Side-chain swaps in a minibinder against a GNAT N-acetyltransferase

The target is a GNAT superfamily N-acetyltransferase from Actinomycetes.

Target sequence: MKQTQLIPPPPRRTDDFVVRRAAPDDHGKLSAMLDGLSELSLYFRFQTAVGHPPRAALIEPLLNSSGDSWVAERNNHVVAHAMWAWAHGTTDTPTAELAAIVADPYQGRGLGTRMLNLAATQARAAGAEQLLLVVSTANDRTLRLIRRHWPNAPTERDGPLINFTIPTT

Starting binder sequence: MRIKDVDISREGDDLLVHLPREDARRFRRELTVPPVGHPIKDGGYLFIIPKRNVSAIREALIRAAVGLTEEEIDRLLNEALS

Predicted starting complex, target first:
Amino acid sequence: MKQTQLIPPPPRRTDDFVVRRAAPDDHGKLSAMLDGLSELSLYFRFQTAVGHPPRAALIEPLLNSSGDSWVAERNNHVVAHAMWAWAHGTTDTPTAELAAIVADPYQGRGLGTRMLNLAATQARAAGAEQLLLVVSTANDRTLRLIRRHWPNAPTERDGPLINFTIPTT
Amino acid sequence: MRIKDVDISREGDDLLVHLPREDARRFRRELTVPPVGHPIKDGGYLFIIPKRNVSAIREALIRAAVGLTEEEIDRLLNEALS
Repeated sequence: MKQTQLIPPPPRRTDDFVVRRAAPDDHGKLSAMLDGLSELSLYFRFQTAVGHPPRAALIEPLLNSSGDSWVAERNNHVVAHAMWAWAHGTTDTPTAELAAIVADPYQGRGLGTRMLNLAATQARAAGAEQLLLVVSTANDRTLRLIRRHWPNAPTERDGPLINFTIPTT
Repeated sequence: MRIKDVDISREGDDLLVHLPREDARRFRRELTVPPVGHPIKDGGYLFIIPKRNVSAIREALIRAAVGLTEEEIDRLLNEALS
């Protein structure tokens, strides 16, 4: 039988995620997260190979969106990023494209869902009447997540991609 | 430099091609070299492509029918490379 401590240690918060708005000062932390992602995770997010370290021109729009963006931190490291941005030019309906990525060790714990829900909520508050998600047909985890969360969303196949259009109203 | 809704600039050894979403969708299909990134930006996508691949950019812009003449495309590319 394991000995019980008389004075419990203080709670540790090393597993807590702090979700906050991204800021320009996050460039280094976000670059480090992206540089450490698996090639599959990078491909699923950006649909191409990404250089190491990532180009500044790749990072800047992730921190300075026409909509907004957020990071999740753990132990002073960025471990997830999500954003929304206005998708102009193809419809009269105000449409926001959502994107999210979670560092490989933290996938499968609900963090991606939390970050996407945050982006979706804020895009709707900003006036989006539709949400757009563009997902690789090979990304089984994300496809299951979207279909579970928005089971009736219209879809359009675009080669190796599926576009999900989600009404906010 | 921007002509209509297409912007091309240079950062170091890369050309940065910004396109509205539907133009970007077609451009991506026509591009014969991989970009080194194409994040969502300003209602479209910013394609980051090494400048040694300028011919592939030119051909992809023409085939994607981005609403520019070949002269306009050449003007954008020449300005970015100057």

All structures and binding effects here are model predictions, so experiments might show something different.

The first variant carries the swap H38R, and predicted affinity rises over the starting design. On the binder's fourth strand, His38 hydrogen-bonds to the backbone of target Phe46 and rests against target Gln47 and Thr48. Arg38 concentrates on Gln47, both lying against it and hydrogen-bonding to it, so a long hydrogen-bond donor may suit this loop. Elsewhere, binder Asp42 gains a hydrogen bond to the backbone of target Ser66, while binder Arg21 and Lys41 lose their salt bridges to target Glu97 and Glu60. The variant becomes the running best.

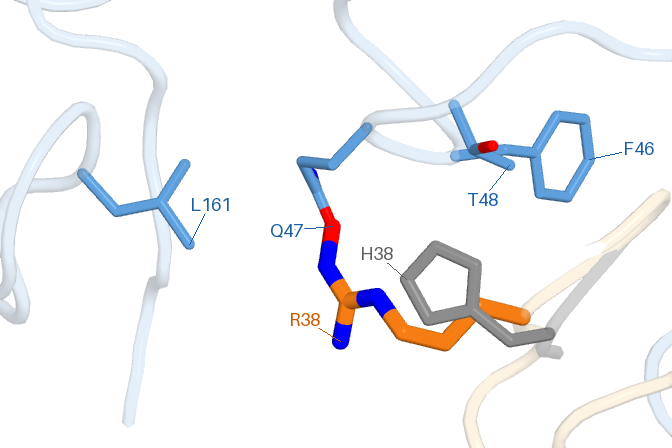
H38R, with the old side chain in gray, the new one in orange, and target Phe46, Gln47, Thr48 and Leu161 in blue. Each close-up shows one of several predicted models, with close polar atoms joined by dashes; the discussion ignores those that don't recur across predictions.

With R38M at the same position, computed binding goes down sharply. Methionine cannot replace arginine's hydrogen bond to target Gln47, and it settles against target Leu58 and Pro61 instead. The bond from binder Asp42 to the target backbone also disappears. The new hydrophobic contact apparently does not repay the polar losses, and Arg38 stays.

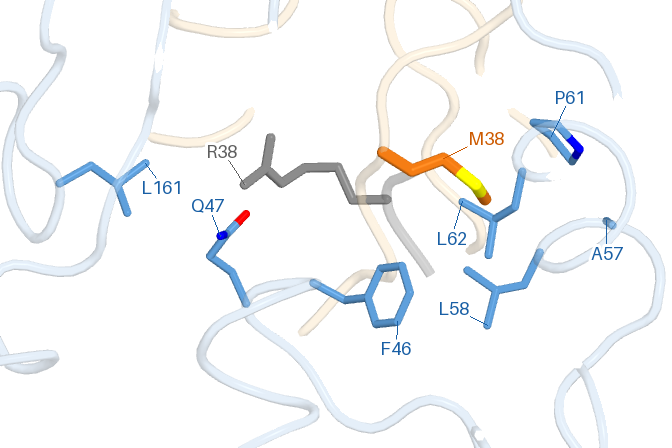
R38M among target residues including Gln47, Leu58 and Pro61.

The R21K/L46F variant is predicted to bind far more weakly. In the running best, Arg21 on the binder's first helix leans on target Leu132, and Leu46 on its fifth strand grazes target Ala57 and Pro61. Lysine keeps the charge and phenylalanine stays hydrophobic, but both alter shape. The variant cannot be placed reliably on the target, so its contacts are unknown and neither swap can be singled out.

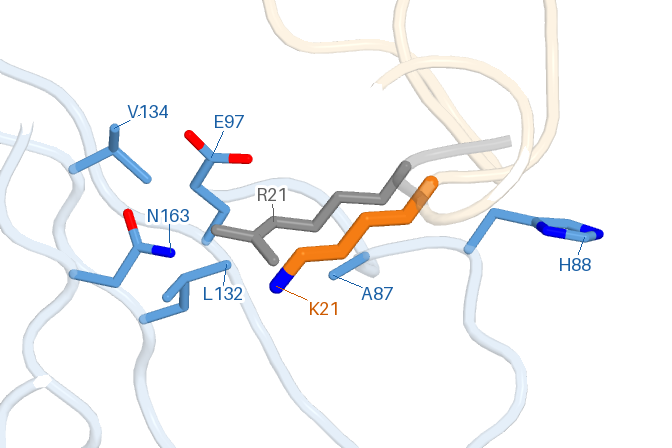
R21K, with target Glu97, Leu132 and Val134 among the residues drawn.

Next comes R21Q/R38L, for which predicted affinity falls steeply. It removes the binder arginines that meet target Leu132 and Gln47, and no dependable bound structure emerges. Leucine, like methionine, has no side-chain donor for Gln47, which fits a preference for polar residues at position 38, although Gln21 could also contribute.

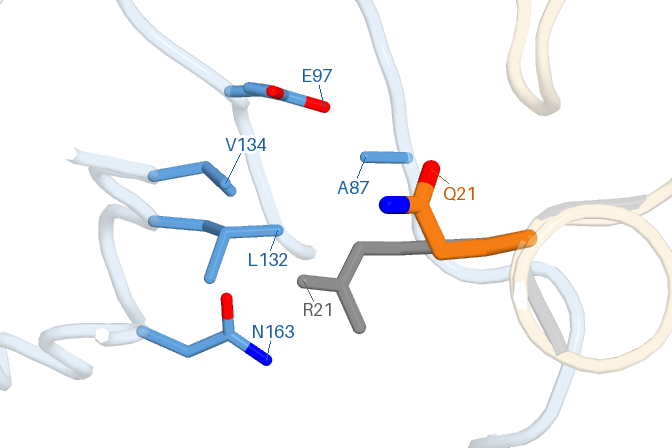
R21Q laid onto the earlier design's pose, near target Glu97, Leu132 and Val134.

Combining swaps as E22L/I48M sends computed binding far down. Binder Glu22, on the first helix, only brushes target Thr90, whereas binder Ile48, on the fifth strand, sits against target Ala57 and Leu58. Trading a branched side chain for flexible methionine might loosen that hydrophobic fit, but the new arrangement is uncertain and the two effects cannot be separated.

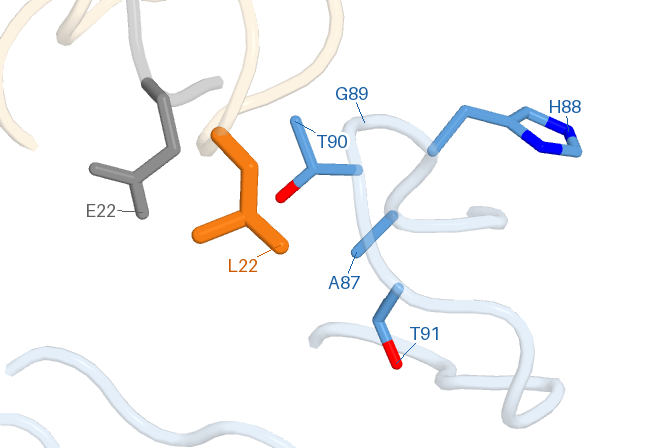
E22L beside the target stretch from Ala87 to Thr91.

G37W brings a large fall in predicted affinity. Binder Gly37 lies on the fourth strand, in glancing contact with target Thr48 and Leu58. Such light contact can look like an empty pocket, but glycine may instead be what lets two chains approach closely. Tryptophan is plausibly too big here, though there is no trustworthy model of the complex to confirm it.

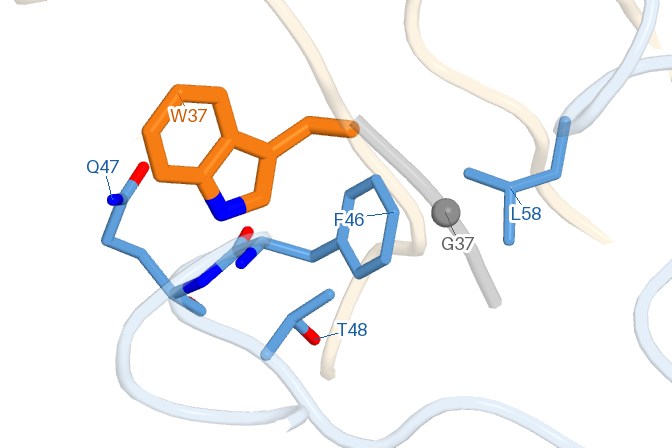
G37W superimposed on the earlier design's pose, with target Phe46, Gln47, Thr48 and Leu58.

Farther along that strand, K41I is predicted to make binding much weaker. Binder Lys41 only skims target Pro61 in the running best, and Ile41 makes similarly faint contact with target Pro61, Ala85 and Trp86. These contacts do not explain so large a loss. One possibility is that a positive charge near target Glu60 helps even without a steady salt bridge.

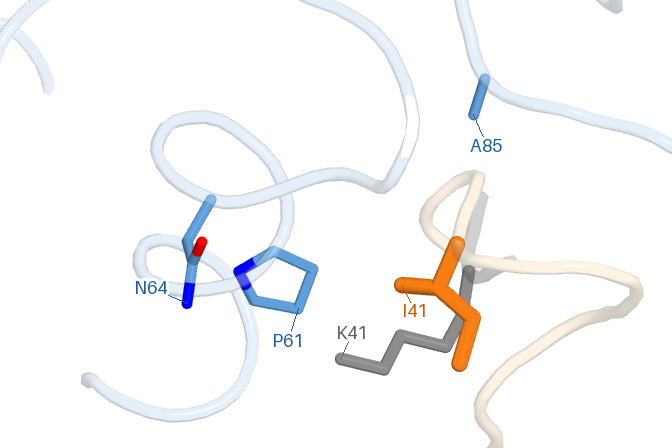
K41I with target Pro61, Asn64 and Ala85.

For R25Y/G37Y, computed binding goes down a long way. Arg25, on the binder's first helix, forms salt bridges with target Glu156 and Asp158, which neutral tyrosine cannot reproduce. The other swap again puts a large ring in place of binder Gly37. Either could be costly, and the variant's position on the target is unresolved.

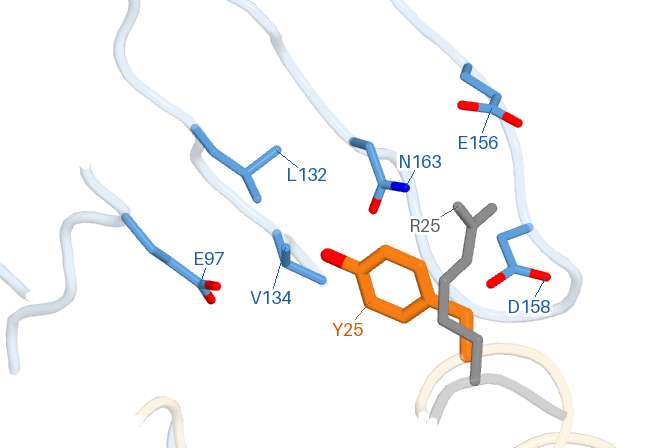
R25Y and target residues including Glu156, Asp158 and Asn163.

Predicted affinity falls heavily with P35A/Y45E. Binder Pro35, in a loop, rests on target Thr48 and hydrogen-bonds to it through the backbone. Binder Tyr45, on the fifth strand, lies against target Glu97 and hydrogen-bonds to it. Alanine may loosen the loop, and glutamate would bring a negative charge toward Glu97. Without a reliable structure or separate swaps, both ideas remain inferences.

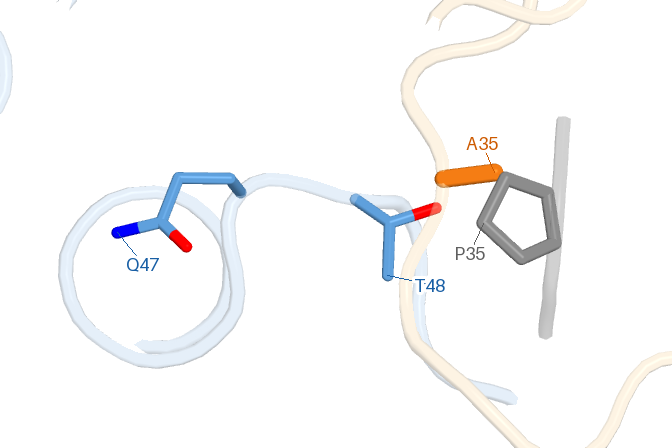
P35A next to target Gln47 and Thr48.

The single swap D14T yields a variant predicted to bind far more weakly. Asp14, on the binder's third strand, lies against target Arg55 and forms a salt bridge with it. Threonine is polar but uncharged, so loss of that pairing is a likely cause, although the new contacts cannot be established.

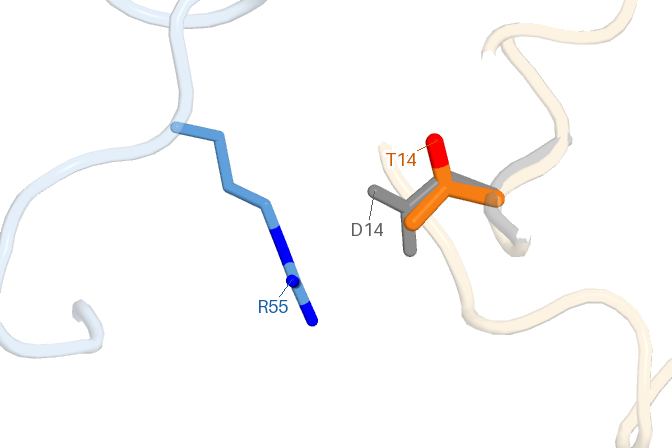
D14T overlaid on the earlier design's pose, beside target Arg55.

With R25H/D42K, computed binding drops greatly. Histidine is shorter than arginine and mostly neutral, making it a poor substitute opposite target Glu156 and Asp158. Lysine reverses the charge of Asp42, the binder loop residue that hydrogen-bonds to target Ser66. The modelled complex is too uncertain to show which change matters more.

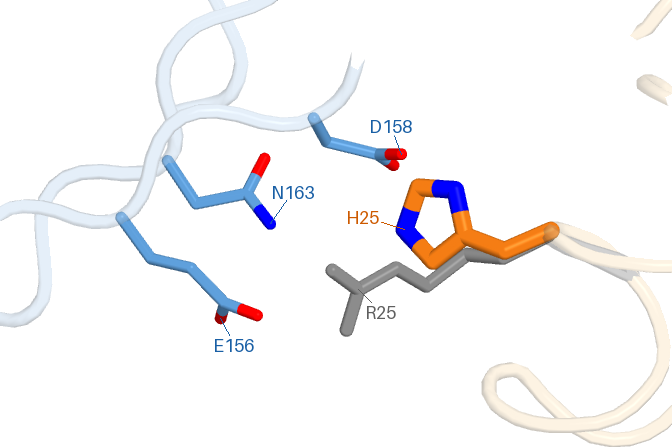
R25H placed on the earlier design's pose, with target Glu156, Asp158 and Asn163.

The next swap is P39F, and predicted affinity falls sharply. Binder Pro39, on the fourth strand, nestles against Leu58 and Pro61 in a target helix. Phenylalanine matches their hydrophobic character, yet the variant has no convincing placement. Its ring may simply need more room than this surface offers. The running best still carries only H38R.

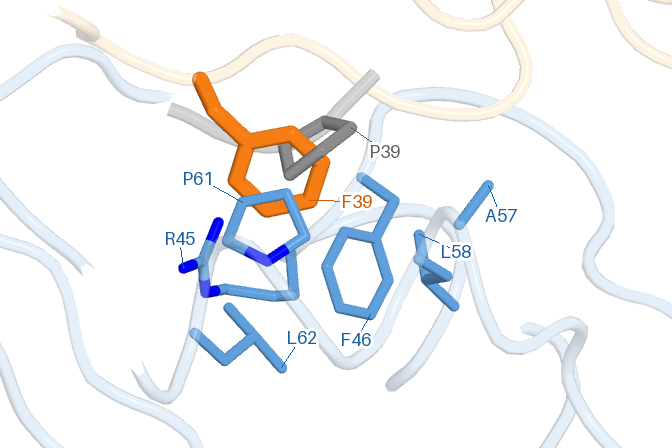
P39F among target residues including Phe46, Leu58, Pro61 and Leu62.

The P39V/N53Y variant is predicted to bind much more tightly. Binder Val39 keeps proline's contacts with target Leu58 and Pro61, while binder position 53 has no consistent target contact before or after. Nearby, binder Val36 gains a backbone-to-backbone hydrogen bond with target Gly51, and binder Lys41 recovers its salt bridge to target Glu60 and its fit against Pro61. Losses include the hydrogen bonds from binder Asp42 and Gly43 to the backbones of target Ser66 and Trp86.

Valine is much smaller than phenylalanine and suits a strand better than proline, so it may let the fourth strand settle without crowding. No variant isolates it, however, and Tyr53 could contribute indirectly. Both swaps join H38R in the running best.

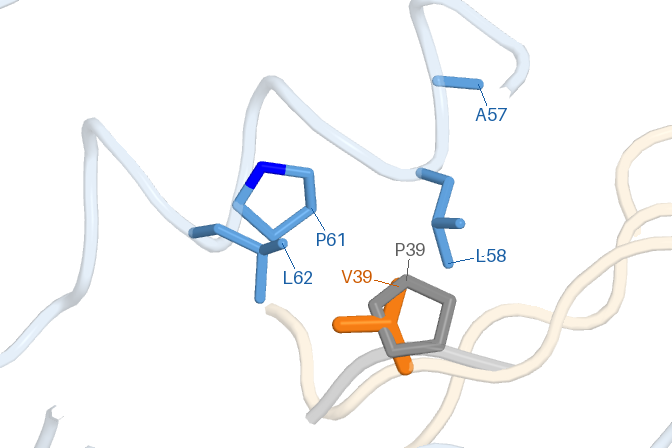
P39V with target Ala57, Leu58, Pro61 and Leu62.

On this new background, G37A makes computed binding go down steeply. Binder Gly37 lightly contacts target Thr48, Ala49 and Leu58, and alanine's methyl group sits more firmly against Leu58. Binder Glu11 also gains a hydrogen bond to the backbone of target Ala57, but the backbone bond between binder Val36 and target Gly51 is lost. Together with the tryptophan and tyrosine variants, this suggests that even a small side chain here disturbs the strand's fit. Gly37 stays.

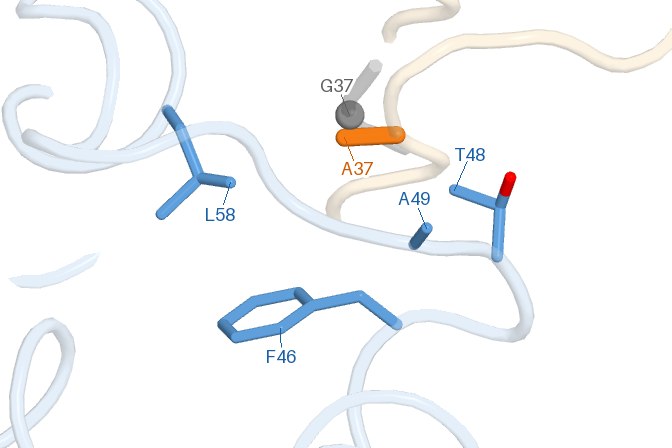
G37A near target Phe46, Thr48, Ala49 and Leu58.

With R25L/G43L, predicted affinity falls. In a binder loop, Leu43 lies against target Trp86, Ala87 and His88, which glycine scarcely reaches, and binder Arg21 regains its salt bridge to target Glu97. Binder Leu25, however, gives up the salt bridges to target Glu156 and Asp158 and finds no lasting partner, while binder Arg28 leaves target Leu161. The lost charge pairing probably outweighs the gains, though the swaps are not tested separately. Neither is kept.

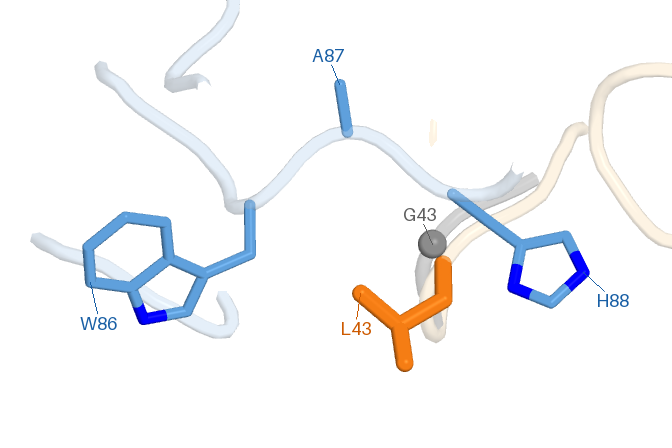
G43L beside target Trp86, Ala87 and His88.

The best design overall is H38R/P39V/N53Y, which is predicted to bind far more tightly than the start and has a confidently modelled interface.

Final binder sequence: MRIKDVDISREGDDLLVHLPREDARRFRRELTVPPVGRVIKDGGYLFIIPKRYVSAIREALIRAAVGLTEEEIDRLLNEALS

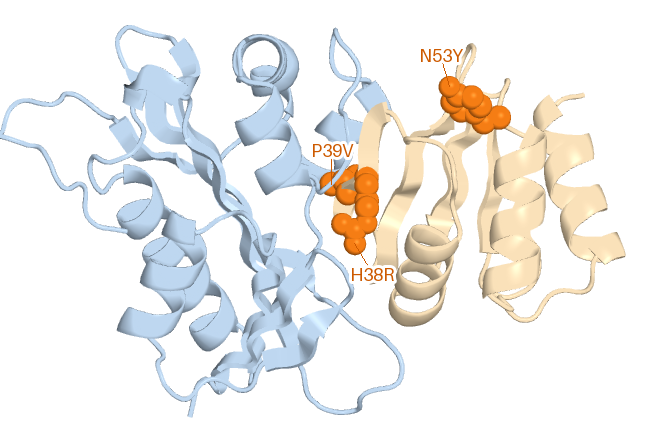
The whole final complex, with the target in pale blue, the binder in pale orange, and the side chains changed by H38R/P39V/N53Y as orange spheres.

Against this target, the predictions favor a binder whose fourth strand fits closely. That means Val36 with its backbone bonded to target Gly51, glycine at 37, and a long hydrogen-bond donor, arginine, at 38 for target Gln47. Position 39 does best with a compact hydrophobic residue against target Leu58 and Pro61, although valine is tested only alongside Tyr53. Binder Leu16, Leu46 and Ile48 add hydrophobic contact around target Ala57, while binder Ile40 and Tyr45 meet target Glu97.

Around that strand, the predictions favor complementary charges: binder Asp14 for target Arg55, binder Lys41 for target Glu60, and binder Arg25, Arg28 and Arg29 for the target's acidic patch at Glu156 and Asp158. They disfavor adding a side chain at 37, a hydrophobic residue at 38, a bulky ring at 39, and the neutral replacements tried at 14 and 41. Every variant lacking Arg25 also loses predicted affinity, though each carries a second swap. Where new hydrophobic contact comes at the cost of the polar bonds made by binder positions 25, 36 or 38, the predictions favor keeping those bonds.